User: How does a small helical binder cover a surface where greasy side chains lie among charged ones, when burying a charge means stripping away its water? The target is a TetR/AcrR family transcriptional regulator from Nocardia, and the minibinder has 94 residues.

Target sequence: MTEASSTMQSAAGTRLNRRGRETRQRLLDIAIECLAQGSGEPLSANRIAKEAGVSWGTLKHQFGDIDGLWAAVLIELTDRSGANNPEIWPQVSGSIRDRVWEMVDAMWTILGSPEGQAVETLRAGLPNGQTERLEVFPLTAAAMTEYEDAWLRAFEYFLADLPLDADKVHRVQALIPMAMRGINNERRLSSTADLAAARHCLVDSIAVYLH

Starting binder: MKELEEILEILSKIKTLEQFPNGLKQIVRVVLKVEDKETKRKMKSLMGIAYKKYLKIMEDSDDPDEADEKIRKLPKELAPEFKKIVEAWKKKNS

Here is the predicted structure of the unmutated complex.
């Protein structure tokens, strides 16, 4: 069965090239849309396939399993975020504070976008423990780590020409996403917190720390 | 690092498009054993990049034999990257 399936998959793979690419992209788009909307219903591979108008067997052929699907979604979202192409970010010059502001503002903008929401919804759906994530969702955990690392590299873009302490920069790069997700969570809870003040305080504190 | 040898062995066995995702999953599970947090993070990130390359080959390749040829090149590209990560760890701990 498997050996005969390999031969047939080679011929079938060639025949599915253009249509398979269109179906894969449609599945990714639908998965991202569902994640971004944060509906009350559980997101599953079967539901995504139904929304895309394909069988579960077709989805399995494209991605293997739910781990493969979520990993592919994260890769697509990483590319859409622009983190791998920092040239599209606003050109930044000026003081340490100006650059830190732009880093914080970039994260604030992404977290408020459908793409950023989709990543956060998917993150919330993963097991809390790092060991369990790697055991159950190895490809997704790897893709999530790469998504995070792409942002770290993008943040280097904002500070690259300044003679700053590398260890401090590393700590700041780790801090900004964690702090901004916390501030964004307060935005989602409709809390009474002054979120603009929180972001300004974060920027001012980091700028002092980097001097 | 013993994990590096396990990773390189798994990479050496990946020959086809169909083998690649499961090979990556095996490697990620070996990475779970890595104690140094920075080394583990870099290896996980590299595996995410590897999966992205796999998906790109699937998207771009019209010919299954061409796809398998491109897939056979990925372990050769990845092996040096894992070695670099381990060498950086050795320098920090020497």
């Amino acid at each position: 069965m498997t050996e005969a399936s390999s031969t047939m998959q080679s011929a079938a793979g060639t025949r599915l090239n253009r249509r398979g690419r269109e179906t894969r992209q449609r599945l990714l788009d639908i998965a991202i849309e569902c994640l971004a909307q944060g509906s009350g219903e559980p997101l599953s591979a079967n539901r995504i396939a139904k929304e895309a108008g394909v069988s579960w067997g077709t989805l399995k052929h494209q991605f293997g399993d739910i781990d493969g699907l979520w990993a592919a979604v994260l890769i697509e979202l990483t590319d859409r975020s622009g983190a791998n192409n920092p040239e599209i970010w606003p050109q930044v010059s000026g003081s340490i504070r100006d650059r830190v502001w732009e880093m914080v503002d970039a994260m604030w903008t992404i977290l408020g976008s459908p793409e950023g929401q989709a990543v956060e919804t998917l993150r919330a759906g993963l097991p809390n423990g790092q060991t369990e994530r790697l055991e159950v969702f190895p490809l997704t955990a790897a893709a999530m780590t790469e998504y995070e690392d792409a942002w770290l590299r993008a943040f280097e873009y904002f500070l690259a020409d300044l003679p700053l302490d590398a260890d401090k920069v590393h700590r700041v790069q780790a801090l900004i996403p964690m702090a901004m997700r916390g501030i964004n969570n307060e935005r989602r809870l409709s809390s009474t917190a002054d979120l603009a003040a929180a972001r300004h305080c974060l920027v001012d504190s980091i700028a002092v720390y980097l001097h | 690092m013993k994990e590096l040898e396990e990773i390189l062995e798994i990479l050496s066995k990946i020959k086809t498009l169909e083998q690649f995702p499961n090979g990556l999953k095996q490697i990620v599970r070996v990475v779970l054993k890595v104690e140094d947090k920075e080394t583990k993070r870099k290896m996980k990130s590299l595996m995410g990049i590897a999966y992205k390359k796999y998906l790109k080959i699937m998207e771009d390749s019209d010919d299954p034999d061409e796809a398998d040829e491109k897939i056979r090149k990925l372990p050769k590209e990845l092996a040096p990257e894992f070695k670099k990560i381990v060498e950086a760890w050795k320098k920090k701990n020497s």

Advisor: It has to match both kinds of chemistry. Its second helix lies against the target's Leu134, Pro138 and Leu139, while its third runs from the target's acidic Glu146 and Asp149 to the nonpolar Ala72 and Ile75. All structures and outcomes here are computed, with no experimental check.

User: With R41H, would the binder hold the target more firmly?

Advisor: No, the predicted hold is about as firm, so the starting design remains the current lead. Arg41, on the binder's third helix, forms a salt bridge with the target's Asp149. Histidine hydrogen-bonds to that aspartate and rests against both it and the target's Thr145, which may make up for the lost bridge.

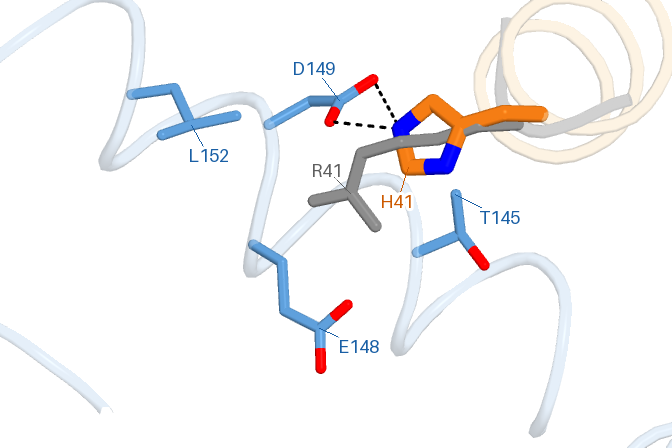
R41H is shown with the old side chain in gray, the new one in orange, and target residues including Thr145 and Asp149 in blue. The close-ups each come from a single predicted structure, whose polar contacts are dashed; the discussion ignores those that don't recur across predictions.

User: Is G48V predicted to be the better binder?

Advisor: No, it is predicted to be worse. The binder's Gly48, midway along the third helix, only grazes the target's Ile75, Ala142, Ala143 and Glu146. Valine makes fuller contact there, but the binder loses Ser45's hydrogen bond to target Asp149, Ile49's contact with target Glu146 and Leu32's with target Thr131. The added bulk may prop the helix away from the surface.

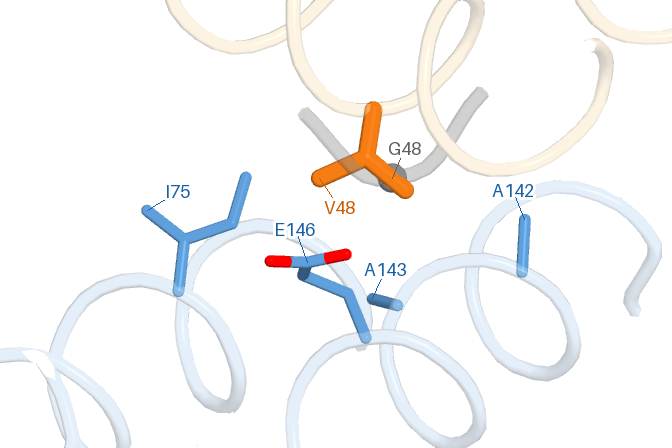
G48V is shown with the target's Ile75, Ala142, Ala143 and Glu146.

User: How does K25F change affinity?

Advisor: It is predicted to lower it sharply. Lys25, on the binder's second helix, pairs with the target's Asp65 while lying along its Pro138 and Leu139. Phenylalanine cannot form that salt bridge, and its rigid ring may fit poorly. Both explanations are inferences, since the variant cannot be placed reliably on the target.

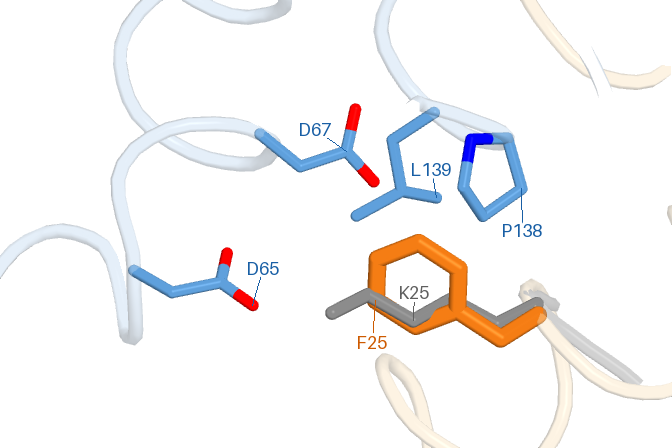
K25F is laid onto the earlier design's pose, beside the target's Asp65, Pro138 and Leu139.

User: Would L32A give a firmer hold?

Advisor: Yes, the modelled hold is firmer, and this variant becomes the current lead. Leu32, on the binder's second helix, touches the target's Thr131 and Leu134. Alanine keeps only the Leu134 contact, and far away a backbone hydrogen bond appears between binder Asp62 and target Asn17. Perhaps the smaller side chain lets the whole binder settle more comfortably.

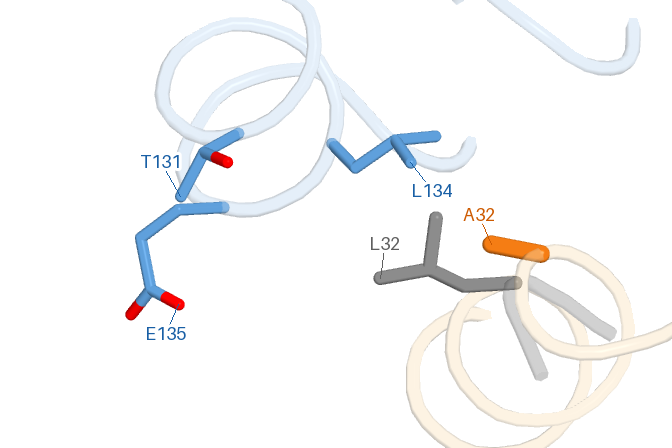
L32A is shown with the target's Thr131, Leu134 and Glu135.

User: Is adding R41Q predicted to make a better binder?

Advisor: No, it is predicted to be far worse. Binder Gln41 reduces the salt bridge with target Asp149 to a hydrogen bond. Histidine also gave up the bridge, without penalty, so that loss alone is an incomplete explanation. Glutamine may suffer from offering neither arginine's charge nor histidine's packing, though histidine was assessed without L32A.

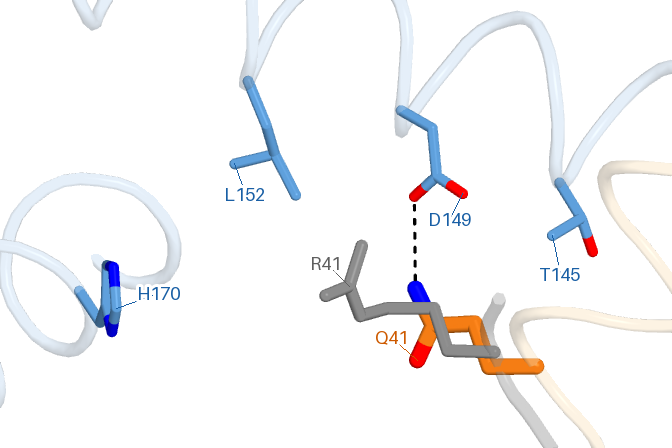
R41Q is shown with the target's Thr145, Asp149 and Leu152.

User: What does P21L do to affinity?

Advisor: It lowers the computed affinity. Pro21, on the binder's second helix, just brushes the target's Leu139. Leucine sits more fully against it, and binder Asp62 gains a hydrogen bond to target Asn17. These added contacts do not explain the decline.

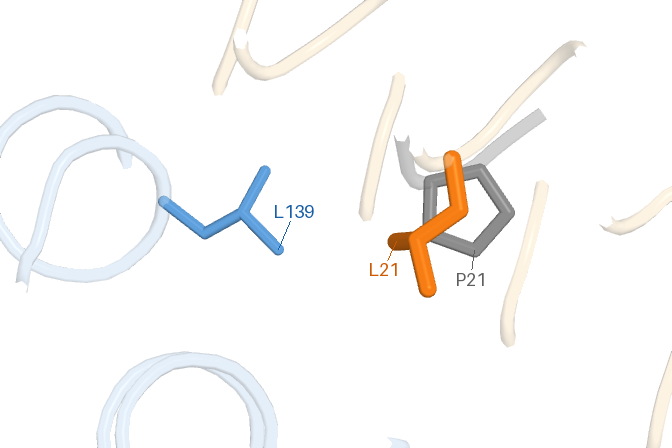
P21L is shown with the target's Leu139.

User: Would the binder grip more tightly with I49K?

Advisor: No, it is expected to grip less tightly. The binder's Ile49, on the third helix, leans on the target's Glu146. Lysine keeps that contact but brings its positive charge near the target's Arg153, so repulsion is a plausible cause. The binder shifts, and although its Met58 now meets target Thr14, it loses Ser45's packing against target Asp149 and the backbone hydrogen bond between Asp62 and target Asn17.

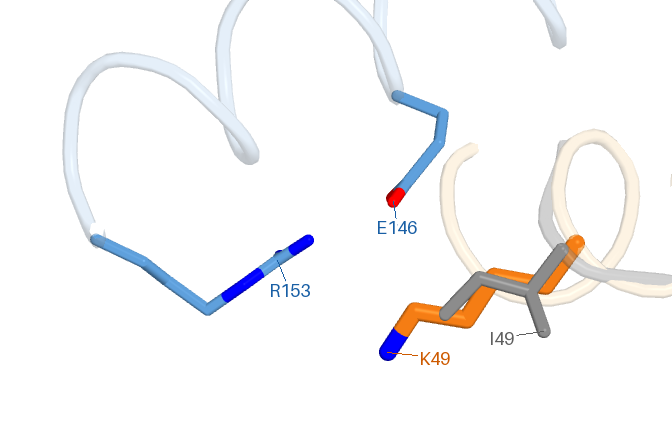
I49K is shown with the target's Glu146 and Arg153.

User: Does L55K come out as the better binder?

Advisor: No, it is predicted to be much worse. Leu55, on the binder's third helix, covers the target's Ala72. The lysine variant has no trustworthy bound arrangement, so its contacts are unknown. A likely reason for the decline is the cost of burying a charge against a nonpolar patch.

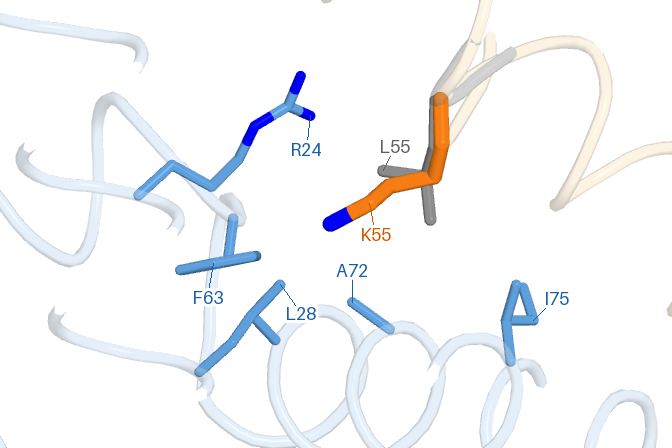
L55K is laid onto the earlier design's pose, beside the target's Arg24, Ala72 and Ile75.

User: How does K44L affect affinity?

Advisor: It raises the predicted affinity, making L32A/K44L the current lead. In the L32A design, Lys44 on the binder's third helix touches only the target's Thr145. Leucine keeps that contact and also reaches the target's Leu134, though the backbone hydrogen bond between binder Asp62 and target Asn17 disappears. A branched hydrocarbon probably suits this spot because it covers greasy surface without bringing a charge that needs water.

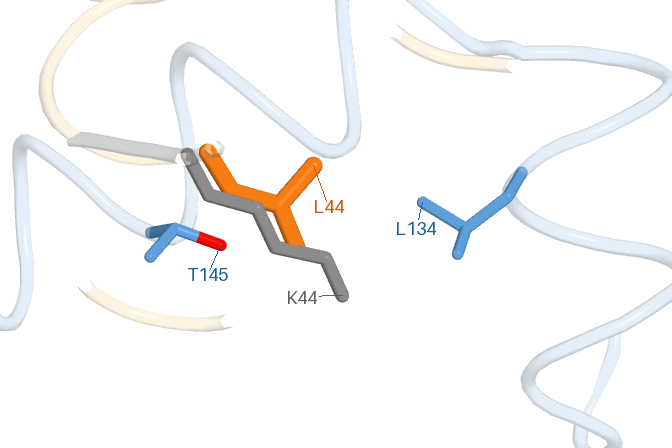
K44L is shown with the target's Leu134 and Thr145.

User: Would K52R make the hold firmer?

Advisor: No, the modelled hold is about the same, and lysine stays. The binder's Lys52, on the third helix, lies across the target's Ile75 and forms a salt bridge with its Asp79. Arginine does both jobs too, consistent with their shared charge and long reach.

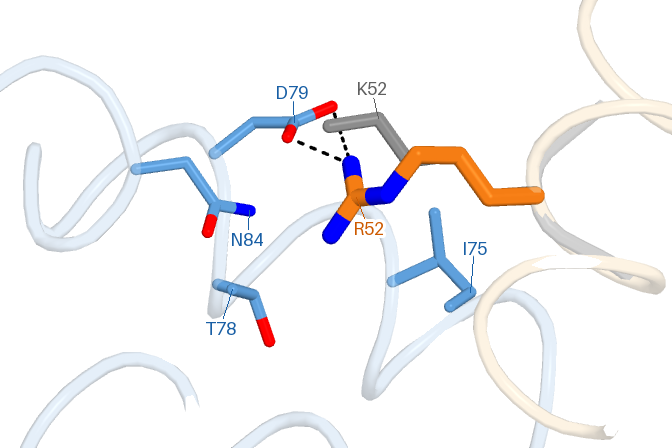
K52R is shown with the target's Ile75 and Asp79.

User: Is G48L expected to bind better?

Advisor: No, it is expected to bind far worse. Where binder Gly48 hardly meets the target, leucine presses against the target's Ile75, Ala143 and Glu146. The binder moves, its Leu44 leaves target Thr145, and its Ser45 loses both hydrogen bonding and packing with target Asp149. Taken with valine, this suggests there is too little room here for a bulky side chain.

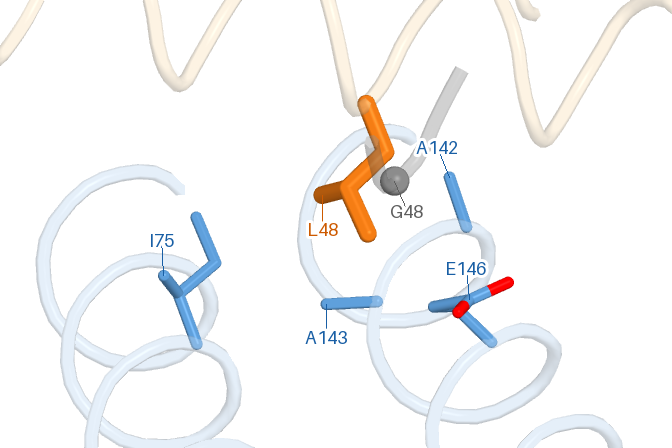
G48L is shown with the target's Ile75, Ala142, Ala143 and Glu146.

User: What happens to affinity with E59K?

Advisor: It is predicted to stay about level, so the current lead stands. Binder Glu59, late in the third helix, has a salt bridge with target Arg24 and a backbone hydrogen bond with target Arg21. Lysine only skims those arginines. New contacts may compensate: binder Leu17 meets target Leu16, while binder Met58 touches target Arg15 and forms a backbone hydrogen bond with target Arg24.

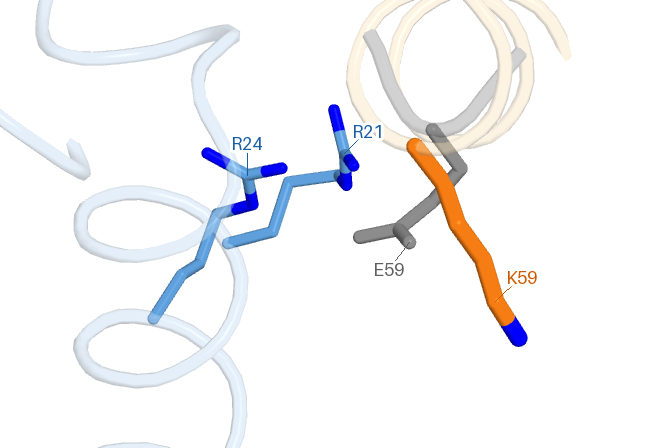
E59K is shown with the target's Arg21 and Arg24.

User: With K40A, would the binder hold on more firmly?

Advisor: No, about as firmly in the prediction, and the replacement is not kept. Lys40, on the binder's third helix, hydrogen-bonds to the target's Gln130, whereas alanine has no lasting contact. Binder Val28 gains contact with target Leu134, and binder Glu59 loses its backbone hydrogen bond with target Arg21. The bond to Gln130 appears dispensable, perhaps because water can serve instead.

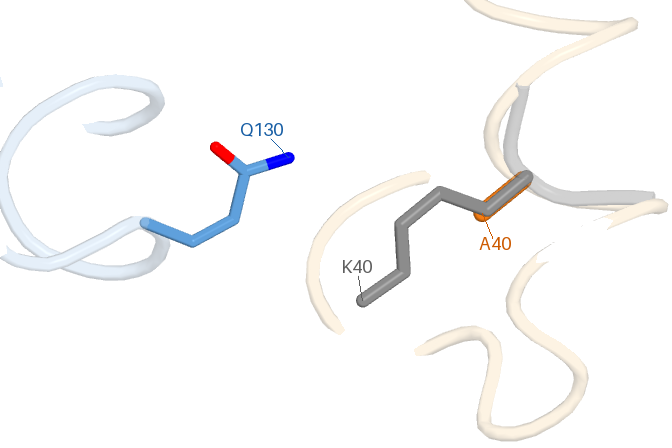
K40A is shown with the target's Gln130.

User: Is the L17M variant predicted to bind better?

Advisor: No, it is predicted to be comparable, so leucine stays. Leu17, on the binder's second helix, lies just within reach of the target's Arg15 and Leu16. Methionine finds no consistent partner, so little seems to be gained or lost.

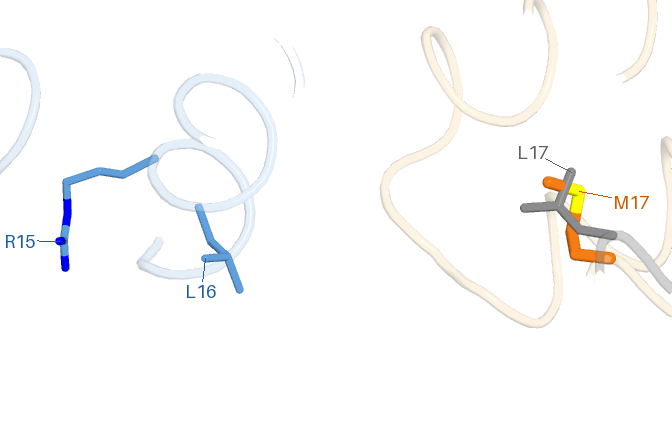
L17M is shown with the target's Arg15 and Leu16.

User: How does D63P change affinity?

Advisor: It leaves the computed affinity about the same, and the current lead is unchanged. Asp63, in the loop after the binder's third helix, makes only glancing contact with the target's Leu16, and proline makes none that persists. The loop apparently tolerates both a stiffer backbone and the loss of a charge.

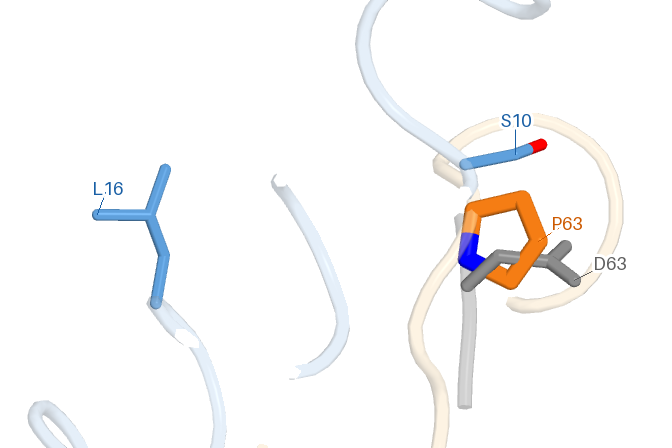
D63P is shown with the target's Ser10 and Leu16.

User: Would K52T tighten the grip?

Advisor: No, the predicted grip is much as before, and lysine is retained. Binder Thr52 still touches target Ile75 but gives up lysine's salt bridge with target Asp79. Binder Met58 gains contact with target Arg15, while binder Ser45 stops resting against target Asp149. Lysine, arginine and threonine all reach Ile75, which suggests that contact may matter more than the charge pair.

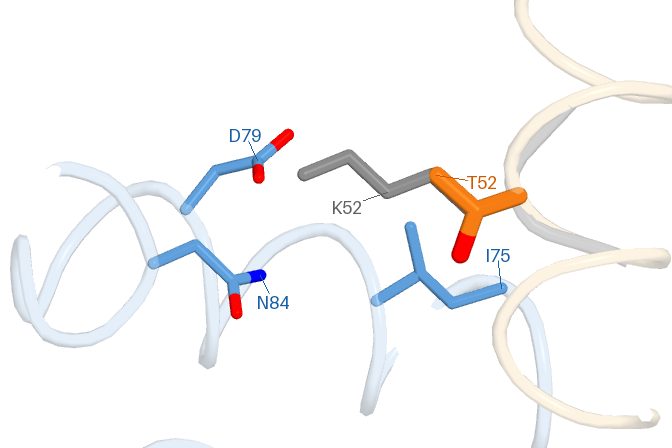
K52T is shown with the target's Ile75, Asp79 and Asn84.

User: Which design ranks best overall?

Advisor: L32A/K44L does. It is predicted to bind far better than the start, and its interface is modelled with confidence.

Final binder: MKELEEILEILSKIKTLEQFPNGLKQIVRVVAKVEDKETKRKMLSLMGIAYKKYLKIMEDSDDPDEADEKIRKLPKELAPEFKKIVEAWKKKNS

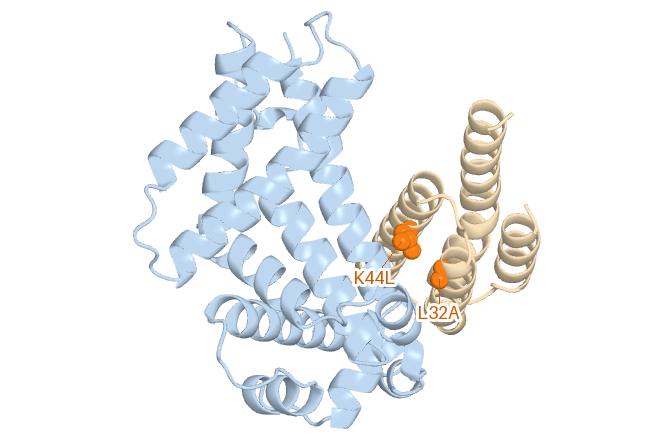
The final complex is shown with the target in pale blue, the binder in pale orange, and the L32A/K44L side chains as orange spheres.

User: What does this target want from a binder?

Advisor: The predictions favor nonpolar contacts flanked by well-placed polar groups. Around the target's Leu134, they favor a small alanine at binder position 32 and a hydrophobic leucine at 44. They also favor keeping the binder's Leu55 over target Ala72 and Ile75, its Lys25 beside target Asp65, and its Gly48 where the third helix passes close to the target. Facing target Asp149, binder position 41 does well with arginine, and histidine is comparable in the starting design.

The binder's Leu24, Val28 and Tyr51 add packing around target Pro138 and Leu139, and its Ser45 hydrogen-bonds to target Glu146 and Asp149, though no variant tests these positions. Binder positions 17, 40, 52, 59 and 63 tolerate the replacements tried, so not every salt bridge or hydrogen bond appears essential.

On the binder, the predictions disfavor bulk at 48, lysine at 49 or 55, phenylalanine at 25, glutamine at 41 and leucine at 21. They favor side chains that fit the available room and local charge over those that merely add contact.